Changing a nanobody against UPF0310 protein BSQ44_00510

The target, UPF0310 protein BSQ44_00510 from Pseudomonadota: MAFWMGVASAQHARGGRDGGFAQLGHGKHIAVKSLRKGDWIVYYSPREGMGEGEVVQAFTTIGRVSSDAPYRAEQAMNFNPYRVDVDYLKDARPAPIKPLLDRLRLTRDQGAHWGMVLRGPKHRLDEEDMRLIAEAMGVLVEFESFQD

The starting nanobody (both chains are numbered sequentially): EVQLVESGGGLVKPGGSLRLSCAASGFTFSDYVMAWFRQAPGKEREFVSAIRKDGGTYYADSVKGRFTISRDNAKNSLYLQMNSLRAEDTAVYYCAAFRRKGGSSFEVYWGQGTLVTVSS

A model of the two together, with the target as the first chain:
């Protein structure tokens, strides 16, 4: 069981939640290749839209990978991204990252440079960071019900 | 009929202690993750503590080191020992039971709550 943070706009994260899938790194296989059924994924969204829009800086969606392996989808002509299916926790609420910066192992030793460690489409988390995020999103008890 | 009945709330001075209990019936208590939540007037309900089926425990940062959650599966009971109480701990405390139903669905039961008032 592994724990992953995907980085995408809030619009893209909600699109994946509504469609029941995760798609990372502009749909490249390498971005989702290591995701396995039973892994957890949370999206961090710096902004509402890609490269623009209102600042969000929040964890936006969280779920558990439900497909056995990545598959290709047809999204547009000449765009066939790789995806995994995700059972998203529907009661999760967006949680700002700033109150968590000094508690997350991902960011707590980065000082003012915390934003730099969130560059890139996907990051591995430890279980303690995922638990902290799940708590901030209001779904800690749901998350813990899978750890037995 | 599922019931969760909290007891042990009351008025206490800052620095004092209370022990909350939650008596459960109508379901297989040992199959559930048990939790305490609280809600102060005008605020959203917030997580306080949880205990898994295997006994693993979790606490909100605001209560770590002061509160201790425990369960007794033989008595179908959940407990919260609250020490070093502060004014900001004033709230209605709720017992909750969670079990997975499949996919991302959960079976959730809530108690009626017990009032804790911490005041000088």
């Amino acid at each position: 069981m592994a724990f992953w943070m995907g980085v995408a706009s809030a619009q893209h994260a909600r699109g994946g939640r509504d469609g029941g899938f995760a798609q990372l790194g502009h749909g490249k296989h390498i971005a989702v290749k290591s995701l396995r059924k039973g892994d957890w994924i949370v999206y961090y969204s710096p902004r509402e839209g890609m490269g623009e829009g209102e600042v969000v800086q929040a964890f936006t969606t969280i779920g558990r990978v439900s497909s056995d392996a990545p598959y290709r989808a047809e999204q547009a002509m000449n765009f066939n991204p790789y995806r995994v299916d995700v059972d998203y926790l529907k009661d999760a609420r967006p949680a700002p990252i700033k109150p968590l910066l000094d508690r997350l192992r991902l960011t707590r030793d980065q000082g003012a440079h915390w934003g730099m460690v969130l560059r890139g489409p996907k990051h591995r988390l430890d279980e303690e960071d995922m638990r902290l995020i799940a708590e901030a999103m209001g779904v800690l008890v749901e998350f813990e019900s899978f750890q037995d | 009929e599922v019931q969760l009945v909290e007891s042990g709330g009351g008025l206490v001075k800052p620095g004092g202690s209370l022990r909350l209990s939650c008596a459960a019936s109508g379901f297989t208590f040992s199959d559930y993750v048990m939790a305490w939540f609280r809600q102060a007037p005008g605020k959203e309900r917030e997580f306080v503590s949880a205990i898994r089926k295997d006994g693993g425990t979790y606490y909100a940062d605001s209560v770590k080191g002061r509160f201790t959650i425990s369960r007794d599966n033989a008595k179908n009971s959940l407990y919260l020992q609250m020490n070093s109480l502060r004014a900001e701990d004033t709230a209605v405390y709720y017992c909750a039971a969670f079990r997975r139903k499949g996919g991302s669905s959960f079976e959730v039961y809530w108690g009626q709550g017990t009032l804790v008032t911490v005041s000088s």

Every structure and binding effect here is a computational prediction, not a measurement.

Trial 1. Does changing the binder's F to E at position 106 strengthen its hold on the target?

Prediction: No, binding gets far weaker. In CDR3, F106 rests against target L89, E142 and F146, whereas the variant cannot be placed reliably on the target. A carboxylate probably suits neither the two hydrophobic neighbours nor the negative charge of E142. The starting design remains the current lead.

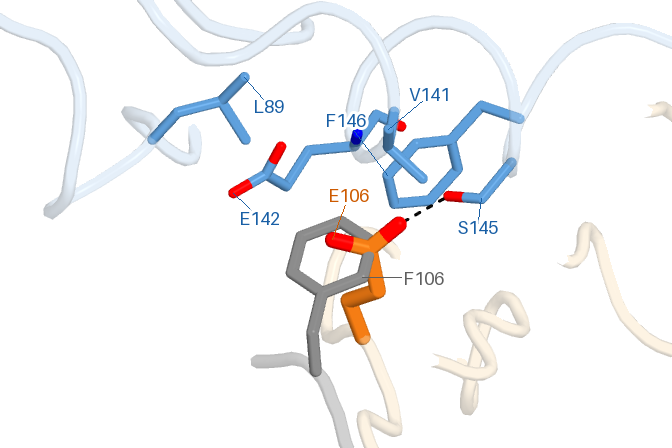
F to E at binder position 106, with the old side chain gray, the new one orange and target residues, including L89, E142 and F146, blue. These views use one predicted model apiece and draw its polar contacts as dashes; the description keeps to bonds found in a majority of the models.

Trial 2. Which word describes the binding consequence of V to N at position 33 with K to R at position 53?

Prediction: Decline, and a large one. Binder V33 in CDR1 lies against target V141 and S145, while K53 in CDR2 only grazes target D148. The variant has no dependable bound arrangement. A polar amide may be a poor partner for V141, but this trial cannot separate the changes. Neither is kept.

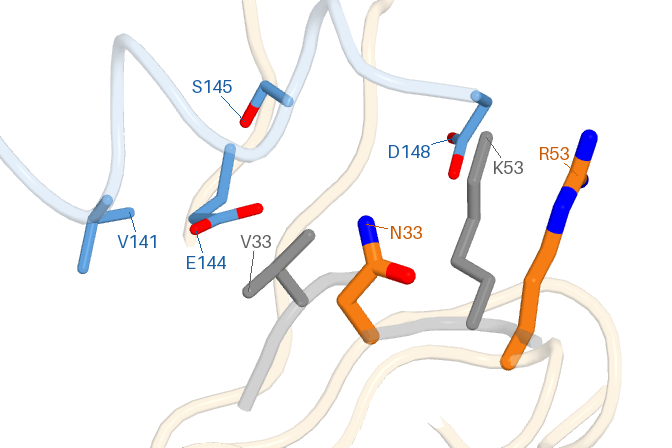
V to N at binder position 33 and K to R at position 53, with target V141, S145 and D148.

Trial 3. What are Y to E at position 58 and R to K at position 100 likely to do to binding?

Prediction: Likely diminish it greatly. Binder Y58 leans on target R131 and E144 and hydrogen bonds to the latter, while binder R100 meets target S145 and F146. No convincing complex emerges for the pair, which is dropped. Replacing a ring with an acid beside E144 is a plausible cause, though the lysine may contribute.

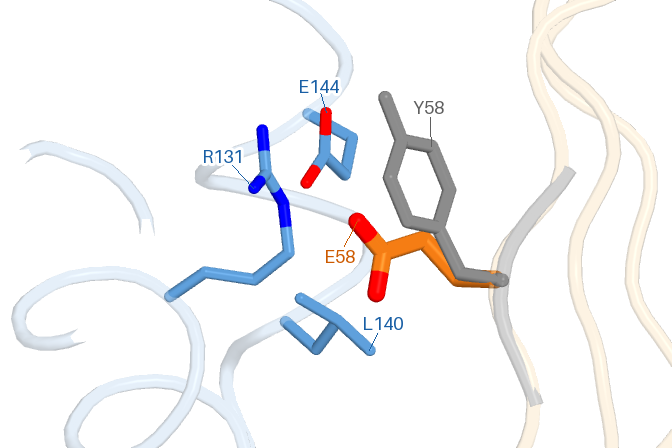
Y to E at binder position 58, overlaid on the earlier pose beside target R131, L140 and E144.

Trial 4. Does F to R at position 98 tighten the binder's grip?

Prediction: No, the grip becomes much weaker. Binder F98 in CDR3 covers target V141 and E142, and with arginine the binder's placement is uncertain. Although arginine could in principle pair with E142, the result suggests that a nonpolar face over V141 matters more. F98 stays.

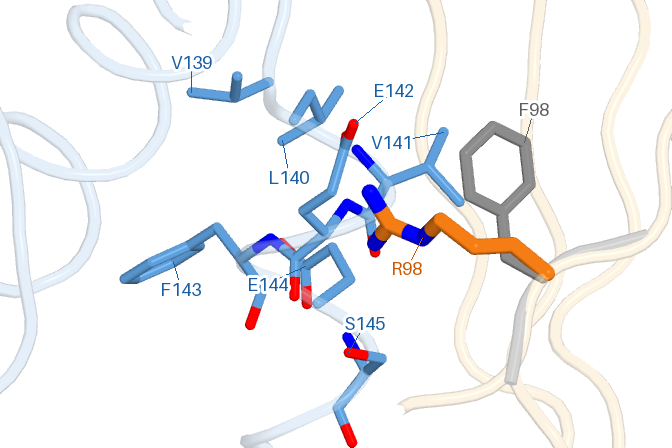
F to R at binder position 98, overlaid on the earlier pose beside target V141 and E142.

Trial 5. What is the binding consequence of F to K at position 106?

Prediction: Decline, by a wide margin. The binder gives up the ring that touches target L89, E142 and F146, and no trustworthy pose remains. Since both charges fare badly here, losing the aromatic surface is a likelier explanation than charge repulsion alone. The current lead is unchanged.

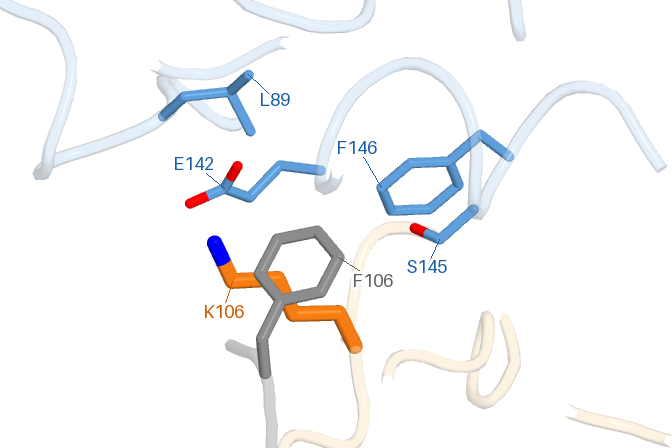
F to K at binder position 106, with target L89, E142 and F146.

Trial 6. How are A to K at position 50 and R to H at position 52 likely to affect binding?

Prediction: Likely diminish it sharply. Binder A50 just reaches target V141, and binder R52 contacts target Q147 and forms a salt bridge with E144, despite the nearby positive R131. The variant finds no clear seat on the target. Crowding by lysine, loss of the bridge or both could be responsible, and both changes are discarded.

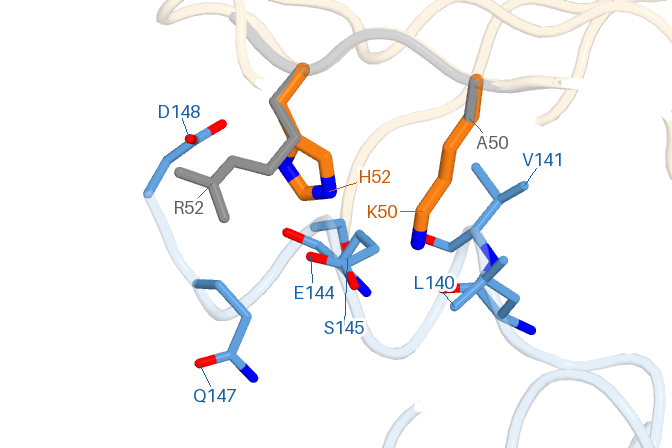
A to K at binder position 50 and R to H at position 52, overlaid on the earlier pose beside target V141, E144 and Q147.

Trial 7. Do Y to F at position 58 and R to V at position 100 strengthen the binder's hold?

Prediction: Yes, they strengthen binding. Binder F58 still lies against target R131 and E144, without the hydrogen bond, and V100 meets target S145 and F146 as arginine does. Elsewhere, binder F47 loses touch with target E135. These contacts do not explain the gain. A compact nonpolar residue may suit F146, but neither change is tested alone. Both enter the current lead.

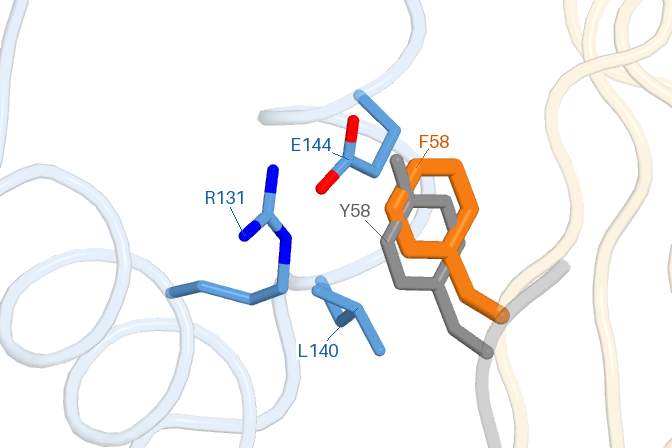
Y to F at binder position 58, with target R131, L140 and E144.

Trial 8. Which word sums up the binding effect of V to P at position 100 with S to N at position 105?

Prediction: Improvement. Binder P100 preserves the contacts with target S145 and F146, and N105 hydrogen bonds to target K90, where serine has no consistent partner. Binder S104 no longer rests on target D87. The new bond could help, as could proline stiffening CDR3, so the credit cannot be assigned. Both changes are carried forward.

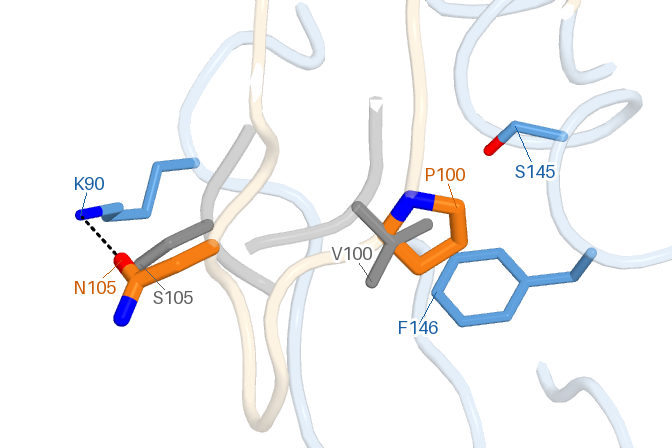
V to P at binder position 100 and S to N at position 105, with target K90, S145 and F146.

Trial 9. What are D to Y at position 54 and F to R at position 106 likely to do to binding?

Prediction: Likely diminish it severely. Binder D54 sits near the similarly charged target D148, so removing it might seem helpful, but F106 is also taken from its place against target L89, E142 and F146. No reliable complex results, and the pair is dropped. The earlier charged replacements at position 106 make arginine the main suspect, leaving the tyrosine's effect unknown.

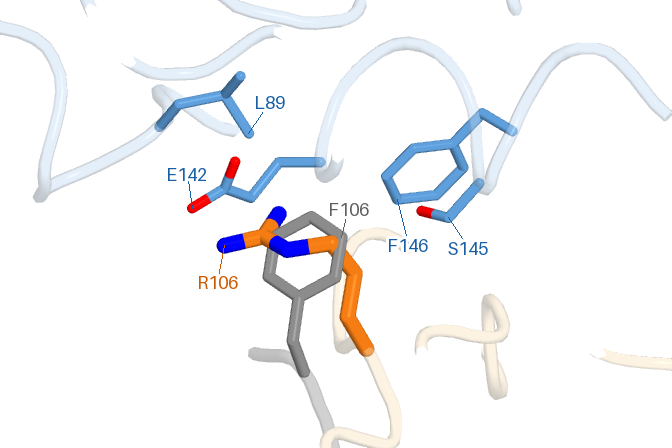
F to R at binder position 106, with target L89, E142 and F146.

Trial 10. Does S to T at position 104 strengthen how the binder holds the target?

Prediction: No, binding gets far weaker. Binder S104 hydrogen bonds to the backbone of target Y88 and touches K90. Threonine instead presses against target D87 and Y88 without that bond. Its extra methyl group may keep the hydroxyl from lining up with the backbone. Serine is retained.

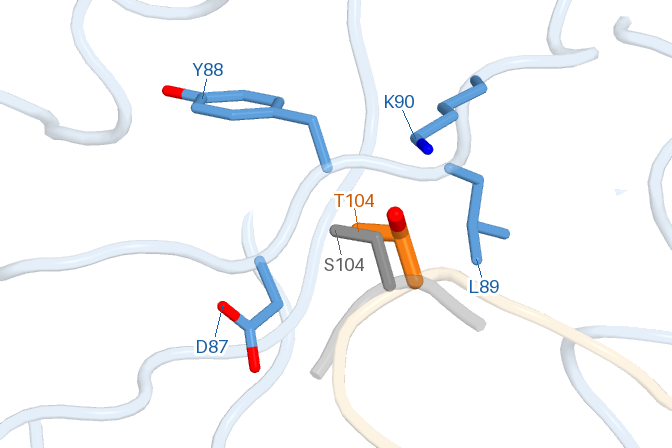
S to T at binder position 104, with target D87, Y88 and K90.

Trial 11. What follows for binding from P to Y at position 100 with G to Y at position 103?

Prediction: Decline, a steep one. Binder P100 sits against target S145 and F146, and G103 brushes target D87. With the tyrosines, the bound arrangement is unresolved. The rings may be too bulky, or CDR3 may depend on the distinctive backbone geometry of proline or glycine. Neither change is adopted.

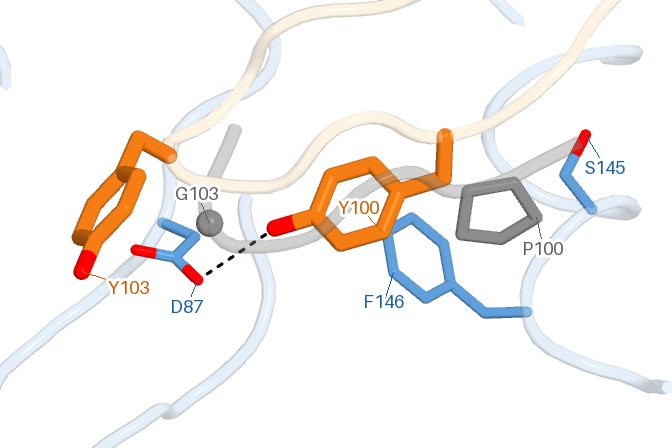
P to Y at binder position 100 and G to Y at position 103, with target D87, S145 and F146.

Trial 12. What is P to R at position 100 likely to do to binding?

Prediction: Likely diminish it. The restored arginine touches target F146 but not S145. Binder V33, A35 and R52 also lose their packing against target S145, V141 and E144, respectively. Binder R52 gains a hydrogen bond to target Q147, and S104 gains contact with target D87 and L89, apparently without making up the loss. Proline, which stays, may seat the binder better along the target helix.

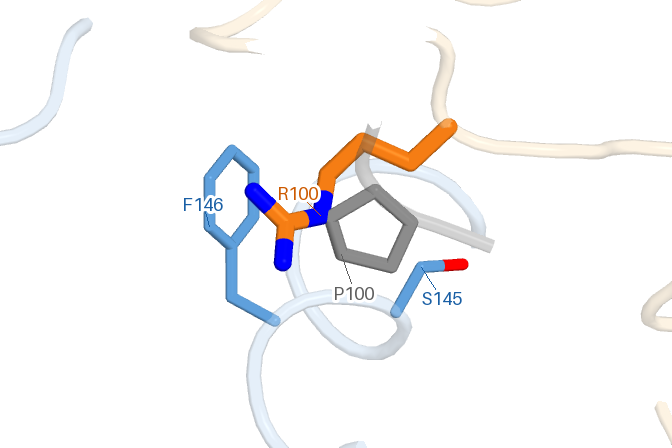
P to R at binder position 100, with target S145 and F146.

Trial 13. Do A to S at position 50 and S to E at position 104 give the binder a firmer hold?

Prediction: No, binding weakens greatly. Binder S50 skims target V141 much as alanine does. Binder E104 contacts target D87 and forms a salt bridge with K90, but lacks the bond to the Y88 backbone. Meanwhile, binder R52 trades a salt bridge with target D148 for one with E127. The lost backbone bond fits trial 10 as an explanation, although neither change is isolated. Both are set aside.

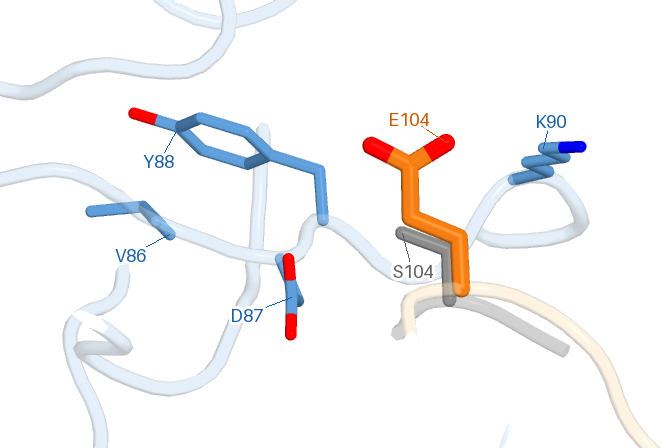
S to E at binder position 104, with target D87, Y88 and K90.

Trial 14. Which word describes the binding consequence of K to R at position 53 alone?

Prediction: Improvement. In the current lead, K53 lies against target D148 and hydrogen bonds to it through its own backbone. Arginine keeps this arrangement, adding a salt bridge with D148 and a hydrogen bond to the backbone of target S145. Binder D54 also settles against D148. The broad guanidinium group probably reaches partners that lysine's amine cannot. R53 joins the current lead, and suspicion for trial 2 shifts toward position 33.

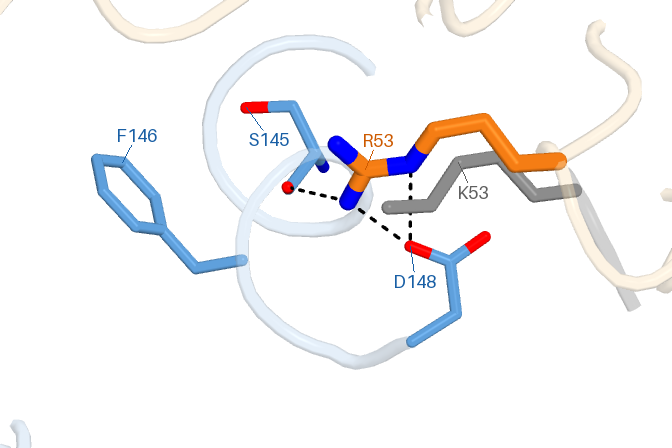
K to R at binder position 53, with target S145, F146 and D148.

Trial 15. With binder R53 in place, what is S to T at position 104 likely to do to binding?

Prediction: Likely diminish it greatly. Threonine again exchanges the hydrogen bond to the target Y88 backbone for simple contact with D87 and Y88. The same result in two backgrounds suggests that the geometry of this bond matters more than added surface. S104 stays.

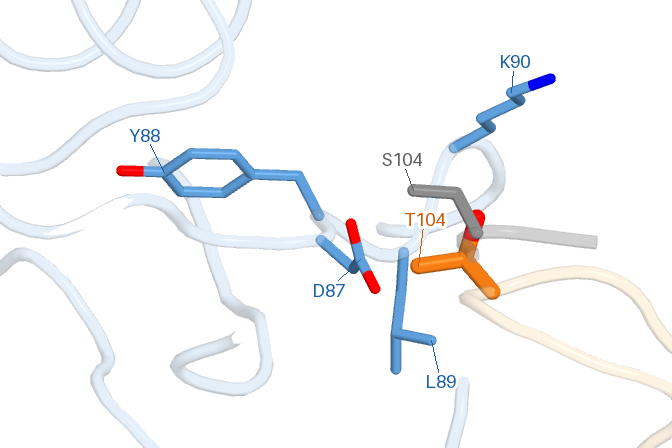
S to T at binder position 104, with target D87, Y88, L89 and K90.

Trial 16. Does A to K at position 50, on its own, strengthen the binder's hold?

Prediction: No, binding gets much weaker. Binder A50 makes only glancing contact with target V141, yet lysine leaves the complex poorly defined even with binder R52 intact. There is probably little room for a long, charged side chain beside this hydrophobic spot. The current lead keeps alanine.

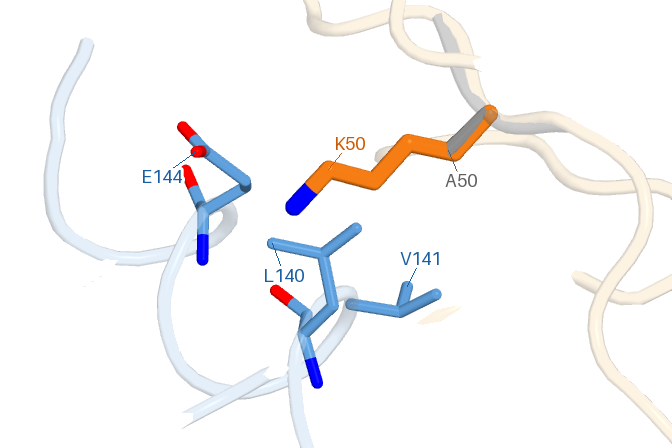
A to K at binder position 50, overlaid on the earlier pose beside target L140, V141 and E144.

Trial 17. What is the binding effect of V to N at position 33 with S to G at position 104?

Prediction: Decline, and a large one. Binder N33 hydrogen bonds to target S145 but gives up valine's packing against V141 and S145. Binder G104, lacking a hydroxyl, loses the Y88 backbone bond and only skirts target residues 87 to 90.

Elsewhere, binder F58 gains contact with target L140 and V141, and F106 with target S145. Binder A35 loses target V141, while R52 leaves the vicinity of target R131 and stops resting on E144. Either change could account for the decline, and neither is kept.

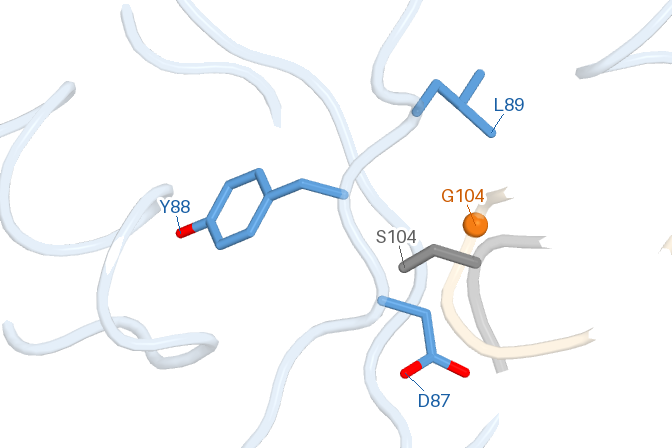
S to G at binder position 104, with target D87, Y88 and L89.

Trial 18. What is R to V at position 52 likely to do to binding?

Prediction: Likely diminish it sharply. Binder R52 forms salt bridges with target E144 and D148, and the valine variant has no credible placement. A short, neutral side chain cannot supply those bridges, which seem to outweigh any repulsion from target R131. R52 stays.

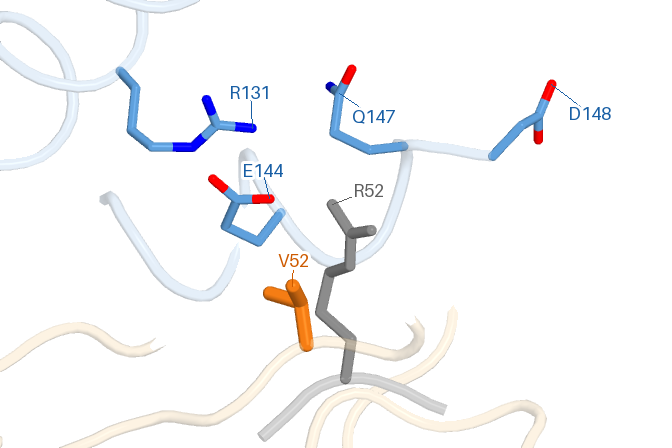
R to V at binder position 52, with target R131, E144 and D148.

The best design overall comes from trial 14 and is predicted to bind far better than the start, with a confidently modelled interface. It carries K to R at position 53, Y to F at position 58, R to P at position 100 and S to N at position 105.

Its sequence: EVQLVESGGGLVKPGGSLRLSCAASGFTFSDYVMAWFRQAPGKEREFVSAIRRDGGTFYADSVKGRFTISRDNAKNSLYLQMNSLRAEDTAVYYCAAFRPKGGSNFEVYWGQGTLVTVSS

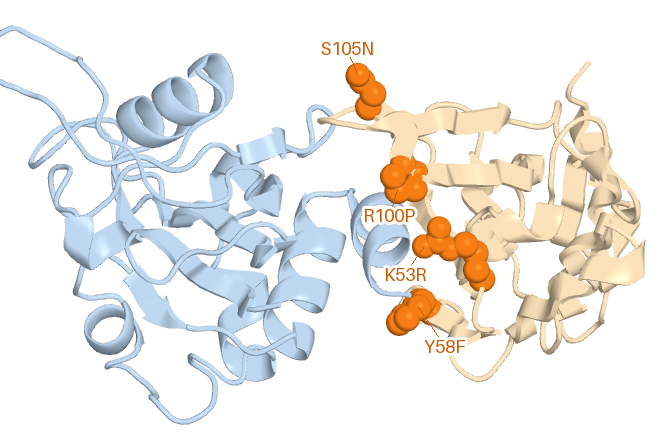
The final complex, with the target pale blue, the binder pale orange and side chains that differ from the start as orange spheres.

What does this target want from a binder? The predictions favor nonpolar cover for its helix around V141 to F146. Binder V33, A35, F37, F47 and F98 surround target V141, with a small residue at position 50, while aromatic F106 spans target L89, E142 and F146. They also favor proline over arginine at position 100 and keep a ring at position 58, where the hydroxyl appears dispensable.

Around that core, the predictions favor arginines at binder positions 52 and 53 for the target acids E144 and D148, and serine at position 104 for the target Y88 backbone. The binder's framework E44 and D61 pair with target R93 and R103, though neither is varied. Binder N105 is less certain, since it arrives with another change and its bond to target K90 is not among the final contacts.

The predictions argue against charge at binder positions 98 and 106, lysine at position 50, shortening R52, replacing S104 even with threonine and, more tentatively, a polar residue at position 33.